Designing an antibody Fv against a bacterial Fic family protein

The starting design is an antibody Fv, with paired heavy-chain and light-chain variable domains, seated against a bacterial Fic family protein. All structures and effects on binding described here come from computation, and none has been checked by experiment.

Target sequence: MTFPVSEQVTEQVKKLVKVLDKEMDRQEIQNKLGLSHRENFRSNYLKPALNVGFVEMTIPDKPNSSLQKYRLTILGKQLKGKL

Starting design: VH: DVQLQESGPSLVKPSQTLSLTCSVTGDSLIIGLKSWIRKFPGNRLEYMGFVLDEGLEFYNPSLKSRISITRDTSKNQYYLDLNSVTTEDTATYYCANNQLKYWGQGTLVTVSA VL: DIVLTQSPATLSVTPGNSVSLSCRASQSVDFHLHWYQQKSHESPRLLIKYRKVLGSGIPSRFSGSGSGTDFTLSINSVETEDFGMYFCQQNKELPVTFGGGTKLEIK

Backbone model:
């Protein structure tokens, strides 16, 4: 069984990378993207960006922390610079 | 639930190009950085580099002039080319994905005259 | 490059006893320090990510601690399947680098 190795950098991930500045919590990012649906944001924007390594949590050992914020990695900053 | 498998020759002569293929199967949501790592005799690991979409790539400076990593998304494969090998390039070569969570089984490549 | 120095190079332990493995970085890697296990004839297996977050399916007898430049992998009550090589890895900066490894062997 195989699946296609398709584009790793989706339009949703690019939009997230463009709006992410310094450190932002989930609600700030969702607001900047104009997204009201939390699951859509998590599944199509945040999780893919974390998985590829463009975005990182500031408290990775407590992923559900109310103090959790997100920031660009070095790779994420490189992508943002090309957008 | 991602599987990576290296393939290619197990013996390469000095001055030739070492060419390996990584075949990827499993869930596409796990696909991330396409990386190559090698382990020398004596258990020293060296990160060789990655490639990704949008011109995002990195090659270890120790290998920059000799290394190329390419991909063919229609075949779910990516490739390592290491030019001008010497016996010091004898190592087990691994392909890896997604922040180095998924690794292939490794393939031993011996560089010998 | 960030150099990771692991100590000891070899650690002999009787099953049932606990051990700690050290990894020191030449400069701060913040929390970007991860641990891998590699048994003979196998590929590396992610044990701990971000200094202390257990990888998927990893037994709770494994734990990690530390930050900055000084990190520890602990194995509580070593089991026979735990013998093998252990590597730390940083991805704070490119190139990604690995420690030289600690061999855990039966005493």
């Amino acid at each position: 069984m195989t699946f296609p190795v398709s584009e790793q950098v989706t339009e949703q991930v690019k939009k997230l990378v463009k709006v992410l500045d310094k450190e932002m919590d989930r609600q700030e990012i969702q607001n900047k993207l104009g997204l009201s649906h939390r699951e859509n944001f998590r599944s199509n924007y945040l999780k893919p960006a974390l998985n590829v390594g463009f975005v990182e949590m500031t408290i990775p050992d407590k992923p559900n922390s109310s103090l959790q914020k997100y920031r660009l990695t070095i790779l994420g900053k490189q992508l943002k610079g090309k957008l | 639930d991602v599987q990576l498998q290296e393939s290619g020759p197990s013996l390469v002569k000095p001055s030739q190009t070492l060419s390996l293929t990584c075949s990827v199967t499993g869930d596409s949501l796990i696909i991330g950085l396409k990386s190559w790592i090698r382990k020398f005799p004596g258990n020293r690991l060296e990160y060789m580099g990655f490639v990704l979409d949008e011109g995002l790539e990195f090659y270890n400076p120790s290998l920059k002039s000799r290394i190329s990593i390419t991909r063919d998304t229609s075949k779910n494969q990516y490739y390592l080319d290491l030019n001008s090998v010497t016996t010091e390039d004898t190592a087990t070569y691994y392909c890896a994905n997604n922040q180095l969570k998924y690794w292939g089984q490794g393939t031993l490549v011996t560089v010998s005259a | 490059d960030i150099v990771l120095t692991q100590s000891p190079a070899t650690l002999s332990v009787t099953p049932g006893n606990s051990v700690s493995l050290s990894c020191r970085a030449s400069q701060s890697v913040d929390f970007h320090l991860h641990w891998y296990q590699q048994k003979s004839h196998e590929s590396p297996r992610l044990l701990i990510k971000y200094r202390k977050v257990l990888g998927s399916g990893i037994p709770s007898r494994f734990s990690g601690s530390g930050s900055g430049t000084d990190f520890t992998l602990s194995i509580n009550s070593v089991e026979t399947e735990d013998f093998g090589m252990y590597f730390c890895q940083q991805n704070k900066e490119l190139p990604v680098t690995f420690g030289g490894g600690t061999k855990l062997e039966i005493k």

Residues are numbered sequentially along each chain, not by an antibody scheme. Heavy-chain CDR-H1 and CDR-H2 lie along the target's N-terminal loop, where heavy-chain Asp53 hydrogen bonds to the backbone of target Gln8 and Val9. Heavy-chain Leu33, Phe50, Leu52 and Leu56 cover a largely nonpolar patch around target Phe54, Leu75 and Leu79. In CDR-H3, heavy-chain Gln99 hydrogen bonds to the backbone of target Leu50.

The light chain holds a pair of target strands and an adjoining loop. Light-chain Phe31 and Tyr50 rest against target Pro60, while light-chain Asp30, His32 and Lys52 make polar contacts with target Arg71, Glu56 and Asp61, respectively. Each mutant is built on and compared with the baseline, the best design up to that point.

Mutant 1. Light-chain Lys92Glu is predicted to strengthen binding. This CDR-L3 position only grazes target Ile74 with either side chain, and heavy-chain Thr73 loses its contact with target Val5. The contacts do not explain the gain, though the charge reversal may suit the lysine-rich target at longer range. Glu92 enters the baseline.

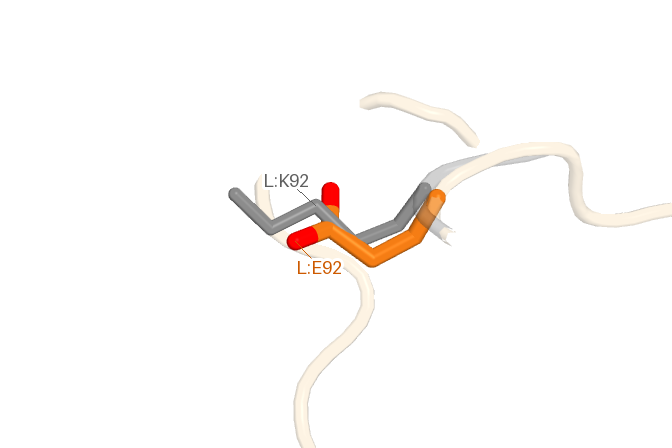
Light-chain Lys92Glu has no target residue near enough to draw; in the close-ups, old side chains are gray, new ones orange and target residues blue. In every panel, a dashed line is a polar contact in that particular model; a bond that most other predictions lack is treated as absent in the text.

Mutant 2. Heavy-chain Asp53Leu with light-chain Phe31Met and Tyr50Val is predicted to weaken binding. Leu53 removes a negative charge near target Glu7 and lies against target Gln8 and Val9, but cannot keep the aspartate's hydrogen bonds to their backbone. Met31 shifts from target Pro60 to Thr58, while Val50 still touches Pro60. Heavy-chain Gln99 also loses its backbone partner. Aromatic rings sit well against proline, so removing both may be costly, but no single swap can be blamed. None is kept.

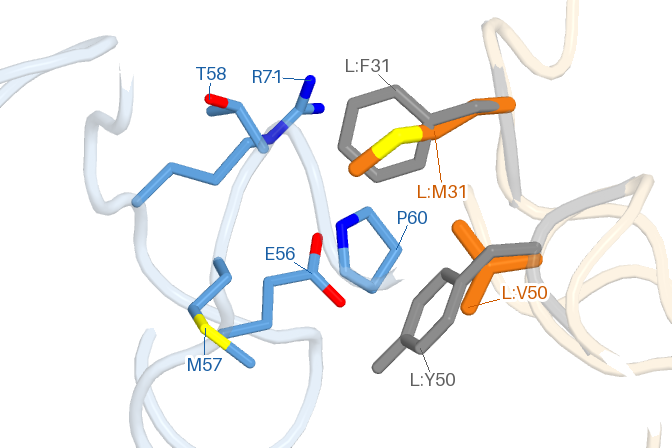
Light-chain Phe31Met and Tyr50Val near target Glu56, Thr58, Pro60 and Arg71, with the old binder overlaid on the new pose.

Mutant 3. Heavy-chain Leu33Ile is predicted to be neutral. The CDR-H1 side chain moves from target Leu75 to Val52, apparently trading one hydrophobic contact for a comparable one. Heavy-chain Asp53 loses its hydrogen bond to target Val9 at no evident net cost. The baseline stays as it is.

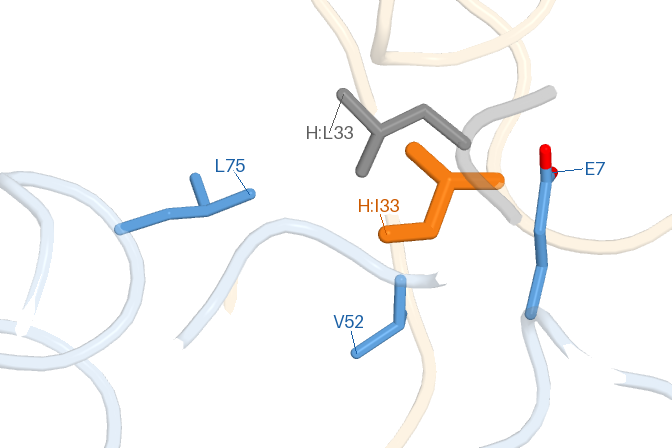
Heavy-chain Leu33Ile with target Glu7, Val52 and Leu75.

Mutant 4. Heavy-chain Leu29Thr and Lys34Ala with light-chain Lys52Arg leave predicted binding about the same. Leu29 lies along target Phe3, Pro4 and Val5 and makes a backbone hydrogen bond to Ser6, whereas Thr29 holds no lasting contact. Ala34 gives up only a glancing touch on target Gln8, and Arg52 keeps the salt bridge to target Asp61. Heavy-chain Asn98 gains a hydrogen bond to the backbone of target Val52. Either the target's extreme N-terminus contributes little or the changes offset each other. The swaps are not carried forward.

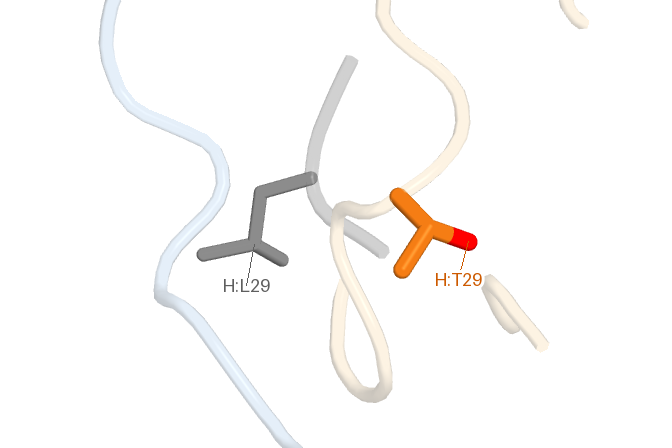
Heavy-chain Leu29Thr, with the old binder overlaid on the new pose and no target residue close enough to show.

Mutant 5. Light-chain Phe31Lys is predicted to destabilize the complex. The CDR-L1 ring rests on target Pro60, but the lysine only skims target Thr58 and Arg71. The likely cost is the loss of a broad nonpolar face, perhaps compounded by a positive charge near the arginine. Heavy-chain Leu56 also loses touch with target Leu79. Phe31 stays.

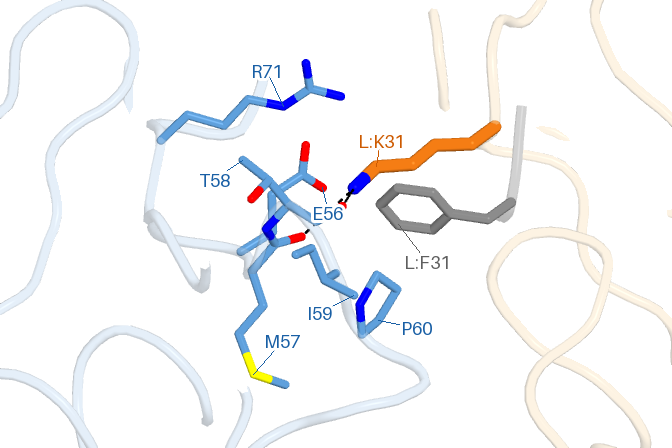
Light-chain Phe31Lys beside target Glu56, Thr58, Pro60 and Arg71.

Mutant 6. The combination of heavy-chain Gly26Ser, Leu29Gly and Leu33Phe scores level with the baseline in the predictions. Ser26 loses a faint contact with target Phe3, Gly29 gives up the leucine's hold on target Phe3 through Ser6, and Phe33 meets target Phe54 instead of Leu75. Heavy-chain Asn97 and Asn98 gain hydrogen bonds to target Glu7 and the Val52 backbone, respectively. Leu29 again looks dispensable, although these new bonds may mask its loss. The baseline is unchanged.

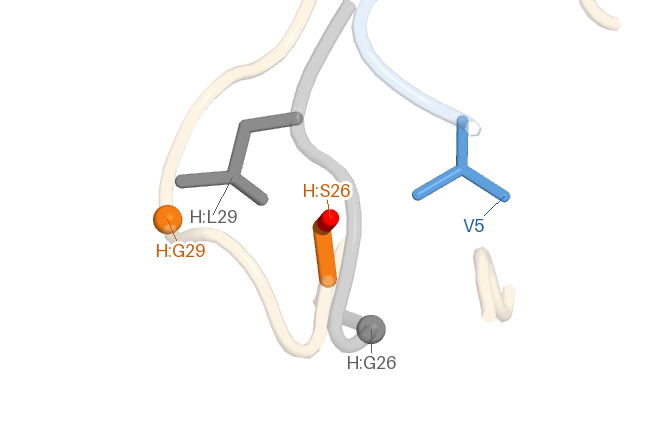
Heavy-chain Leu29Gly and Gly26Ser with target Val5, the old binder superposed on the new pose.

Mutant 7. Light-chain Lys52Arg, now alone, makes no appreciable difference to predicted binding. Both side chains reach from CDR-L2 to lie against target Asp61 and form a salt bridge with it, so either long, positive residue seems to serve. Lys52 remains.

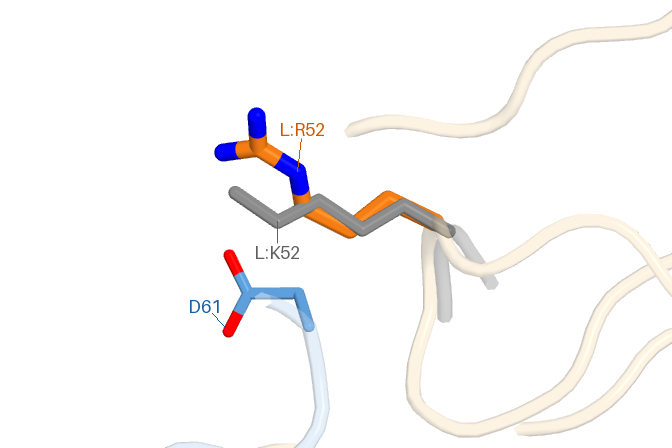
Light-chain Lys52Arg and target Asp61.

Mutant 8. Heavy-chain Leu56Met is predicted to bind about as well as the baseline. Methionine keeps this CDR-H2 position in contact with target Phe54, Leu75, Leu79 and Lys82, dropping only Gln78. A flexible hydrophobic side chain of similar size appears to cover the patch equally well. Leu56 is retained.

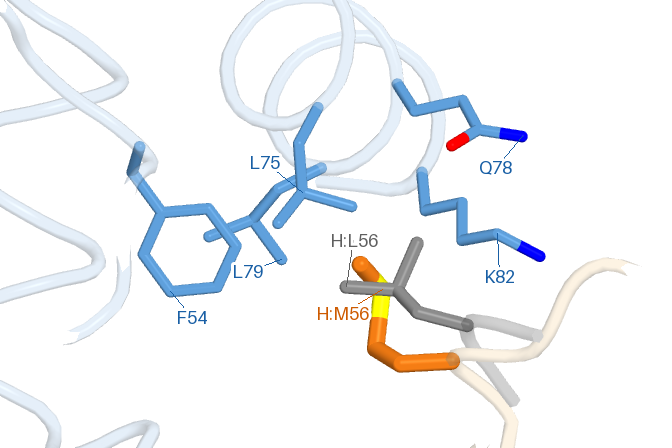
Heavy-chain Leu56Met against target Phe54, Leu75, Gln78, Leu79 and Lys82.

Mutant 9. For heavy-chain Ile31Tyr, the predicted effect is neutral. The isoleucine just brushes target Gln8, while the longer tyrosine reaches target Asn51. There is room for bulk in this part of CDR-H1, but a ring against a polar side chain seems to add little. The swap is not adopted.

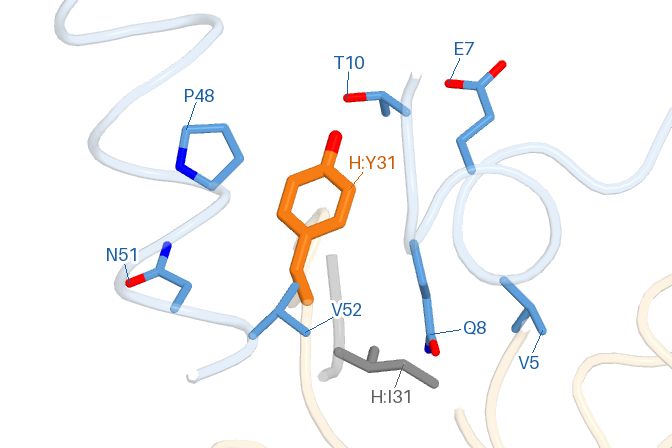
Heavy-chain Ile31Tyr among target Val5, Glu7, Gln8, Asn51 and Val52.

Mutant 10. Heavy-chain Leu29Phe, Ile30Leu and Leu56Asp together are predicted to be strongly deleterious. Phe29 keeps target Pro4 and Val5 but loses Phe3 and the bond to Ser6, and Leu30 trades a faint contact with target Ser6 for a firmer one with Glu7. Asp56 withdraws from target Phe54, Leu75 and Gln78 and hardly reaches Leu79 or Lys82. Heavy-chain Asp53 and Gln99 lose their bonds to the backbone of target Val9 and Leu50. Since earlier mutants tolerate losing Leu29, a short, charged side chain on the hydrophobic patch is the likeliest cause, though it is not tested alone. All three swaps are dropped.

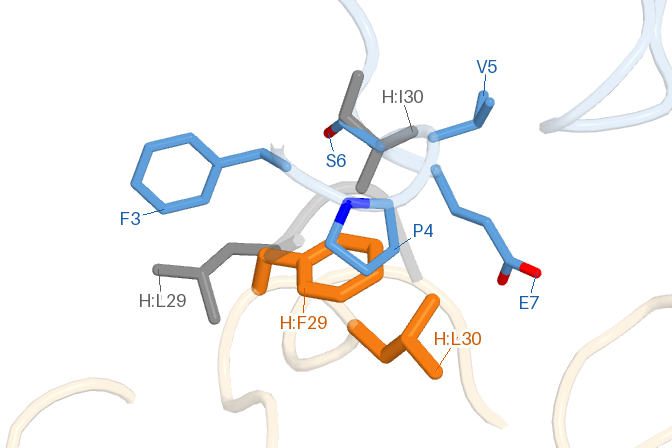
Heavy-chain Leu29Phe and Ile30Leu along target Phe3 through Glu7.

Mutant 11. Heavy-chain Ile31Gly, Leu33Ile and Gln99Lys are predicted to stabilize the complex. Gly31 sits lightly by target Glu7 and Gln8, Ile33 contacts target Phe54 in place of Leu75, and Lys99 preserves the hydrogen bond to the target Leu50 backbone. Heavy-chain Gly32 gains a backbone-to-backbone hydrogen bond with target Glu7, which heavy-chain Asn97 now also touches and hydrogen bonds to, while heavy-chain Asp53 lets go of the target Val9 backbone. Glycine may let CDR-H1 settle against the target loop. Leu33Ile is neutral alone, but the credit within this combination cannot be assigned. All three join the baseline.

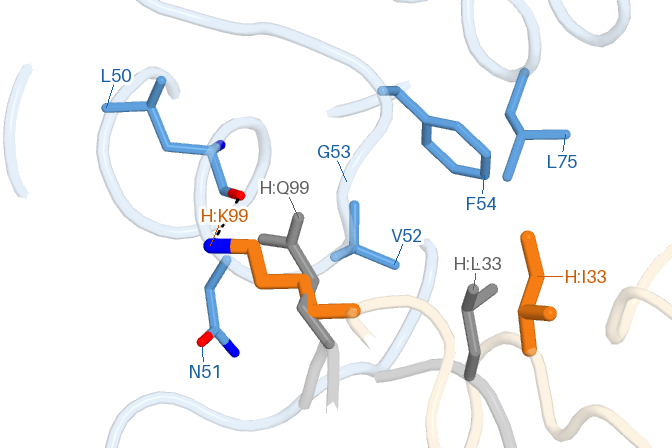
Heavy-chain Gln99Lys and Leu33Ile with target Leu50, Val52, Gly53, Phe54 and Leu75.

Mutant 12. With heavy-chain Leu52Ile, the design is predicted to bind worse. The isoleucine keeps target Phe54 and adds Leu79, yet target Glu7 loses both its backbone bond with heavy-chain Gly32 and a salt bridge with heavy-chain Lys34. Branching closer to the CDR-H2 backbone may shift the fit enough to break this polar network, outweighing the extra hydrophobic contact. Leu52 stays.

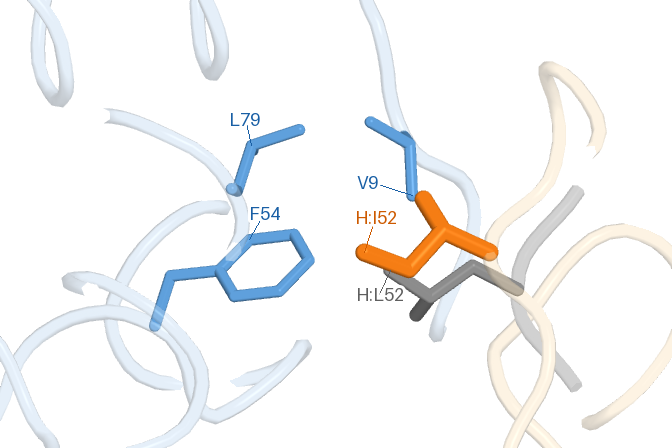
Heavy-chain Leu52Ile near target Val9, Phe54 and Leu79.

Mutant 13. Heavy-chain Asn98Gly is predicted to be beneficial. The asparagine's hydrogen bond to the target Val52 backbone disappears, and the glycine only grazes target Leu75. Around it, heavy-chain Ile33 gains contact with target Leu75, heavy-chain Phe50 with Gln78 and heavy-chain Lys99 with Val52. Heavy-chain Asn97 is less snug against target Glu7 but keeps its hydrogen bond. Removing a side chain from CDR-H3 seems to let its neighbors close in on the hydrophobic patch. Gly98 is carried forward.

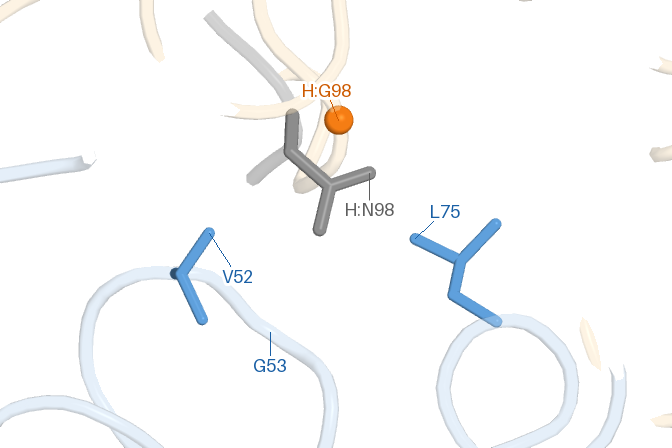
Heavy-chain Asn98Gly beside target Val52, Gly53 and Leu75.

Mutant 14. Heavy-chain Phe50Tyr and Asn97Asp with light-chain Phe31Ile score below the baseline in the predictions. Tyr50 keeps target Leu75 but loses Gln78. Asp97 replaces a hydrogen bond to target Glu7 with a nearby like charge. Ile31 retains target Pro60 without spanning Thr58 and Arg71 as the ring does. Heavy-chain Lys99 moves its hydrogen bond from target Leu50 to Asn51 and leaves Val52, while light-chain Tyr50 gains a bond to target Glu56. Any of the swaps could contribute to the decline, and none is kept.

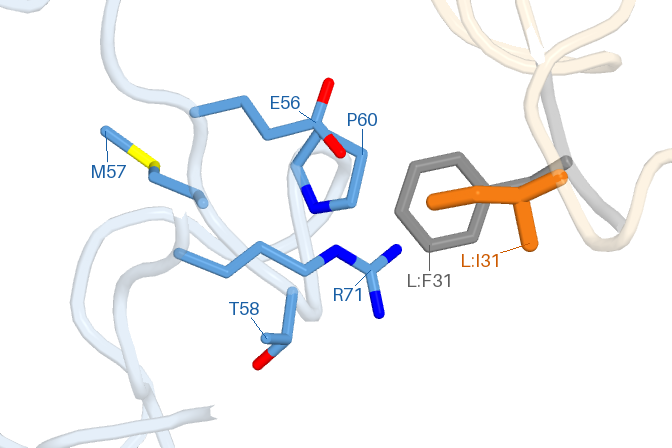
Light-chain Phe31Ile with target Glu56, Thr58, Pro60 and Arg71.

Mutant 15. Heavy-chain Asn97Lys is predicted to weaken binding sharply. The asparagine hydrogen bonds to target Glu7, and a lysine might seem a natural partner for that acid, but the mutant cannot be placed reliably on the target. With no contacts to interpret, one can only guess that a long, charged side chain fits poorly where heavy-chain Lys34 already pairs with Glu7. Asn97 stays.

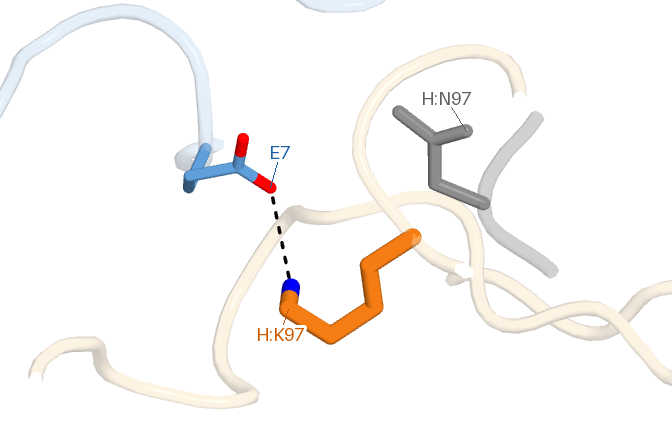
Heavy-chain Asn97Lys and target Glu7.

The best design is mutant 13, which carries light-chain Lys92Glu and heavy-chain Ile31Gly, Leu33Ile, Asn98Gly and Gln99Lys. It is predicted to bind far better than the starting design, and its interface is modeled with confidence.

Final design: VH: DVQLQESGPSLVKPSQTLSLTCSVTGDSLIGGIKSWIRKFPGNRLEYMGFVLDEGLEFYNPSLKSRISITRDTSKNQYYLDLNSVTTEDTATYYCANGKLKYWGQGTLVTVSA VL: DIVLTQSPATLSVTPGNSVSLSCRASQSVDFHLHWYQQKSHESPRLLIKYRKVLGSGIPSRFSGSGSGTDFTLSINSVETEDFGMYFCQQNEELPVTFGGGTKLEIK

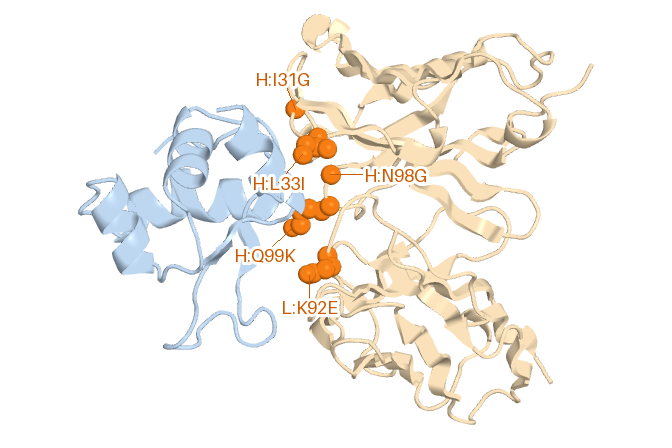
The whole final complex, with the target in pale blue, the binder in pale orange and side chains that differ from the start as orange spheres.

The predictions favor hydrophobic cover of target Phe54, Leu75 and Leu79, supplied by heavy-chain Ile33, Phe50 and leucine or methionine at 56. They also favor a polar hold on target Glu7 through heavy-chain Lys34, a neutral Asn97 and the Gly32 backbone, with leucine kept at heavy-chain 52. Glycine at heavy-chain 98 appears to allow a closer fit. Heavy-chain Gly31 and Lys99, the latter bonded to the target Leu50 backbone, are supported only in combination.

On the light chain, the models favor a ring at 31 against target Pro60, lysine or arginine at 52 facing target Asp61, and glutamate over lysine at 92. Light-chain Asp30 and His32 keep their pairings with target Arg71 and Glu56 but are untested, and gripping the target's extreme N-terminus shows no clear benefit. The predictions argue against lysine at light-chain 31 or heavy-chain 97 and isoleucine at heavy-chain 52, and, less directly, against aspartate at heavy-chain 56 or 97.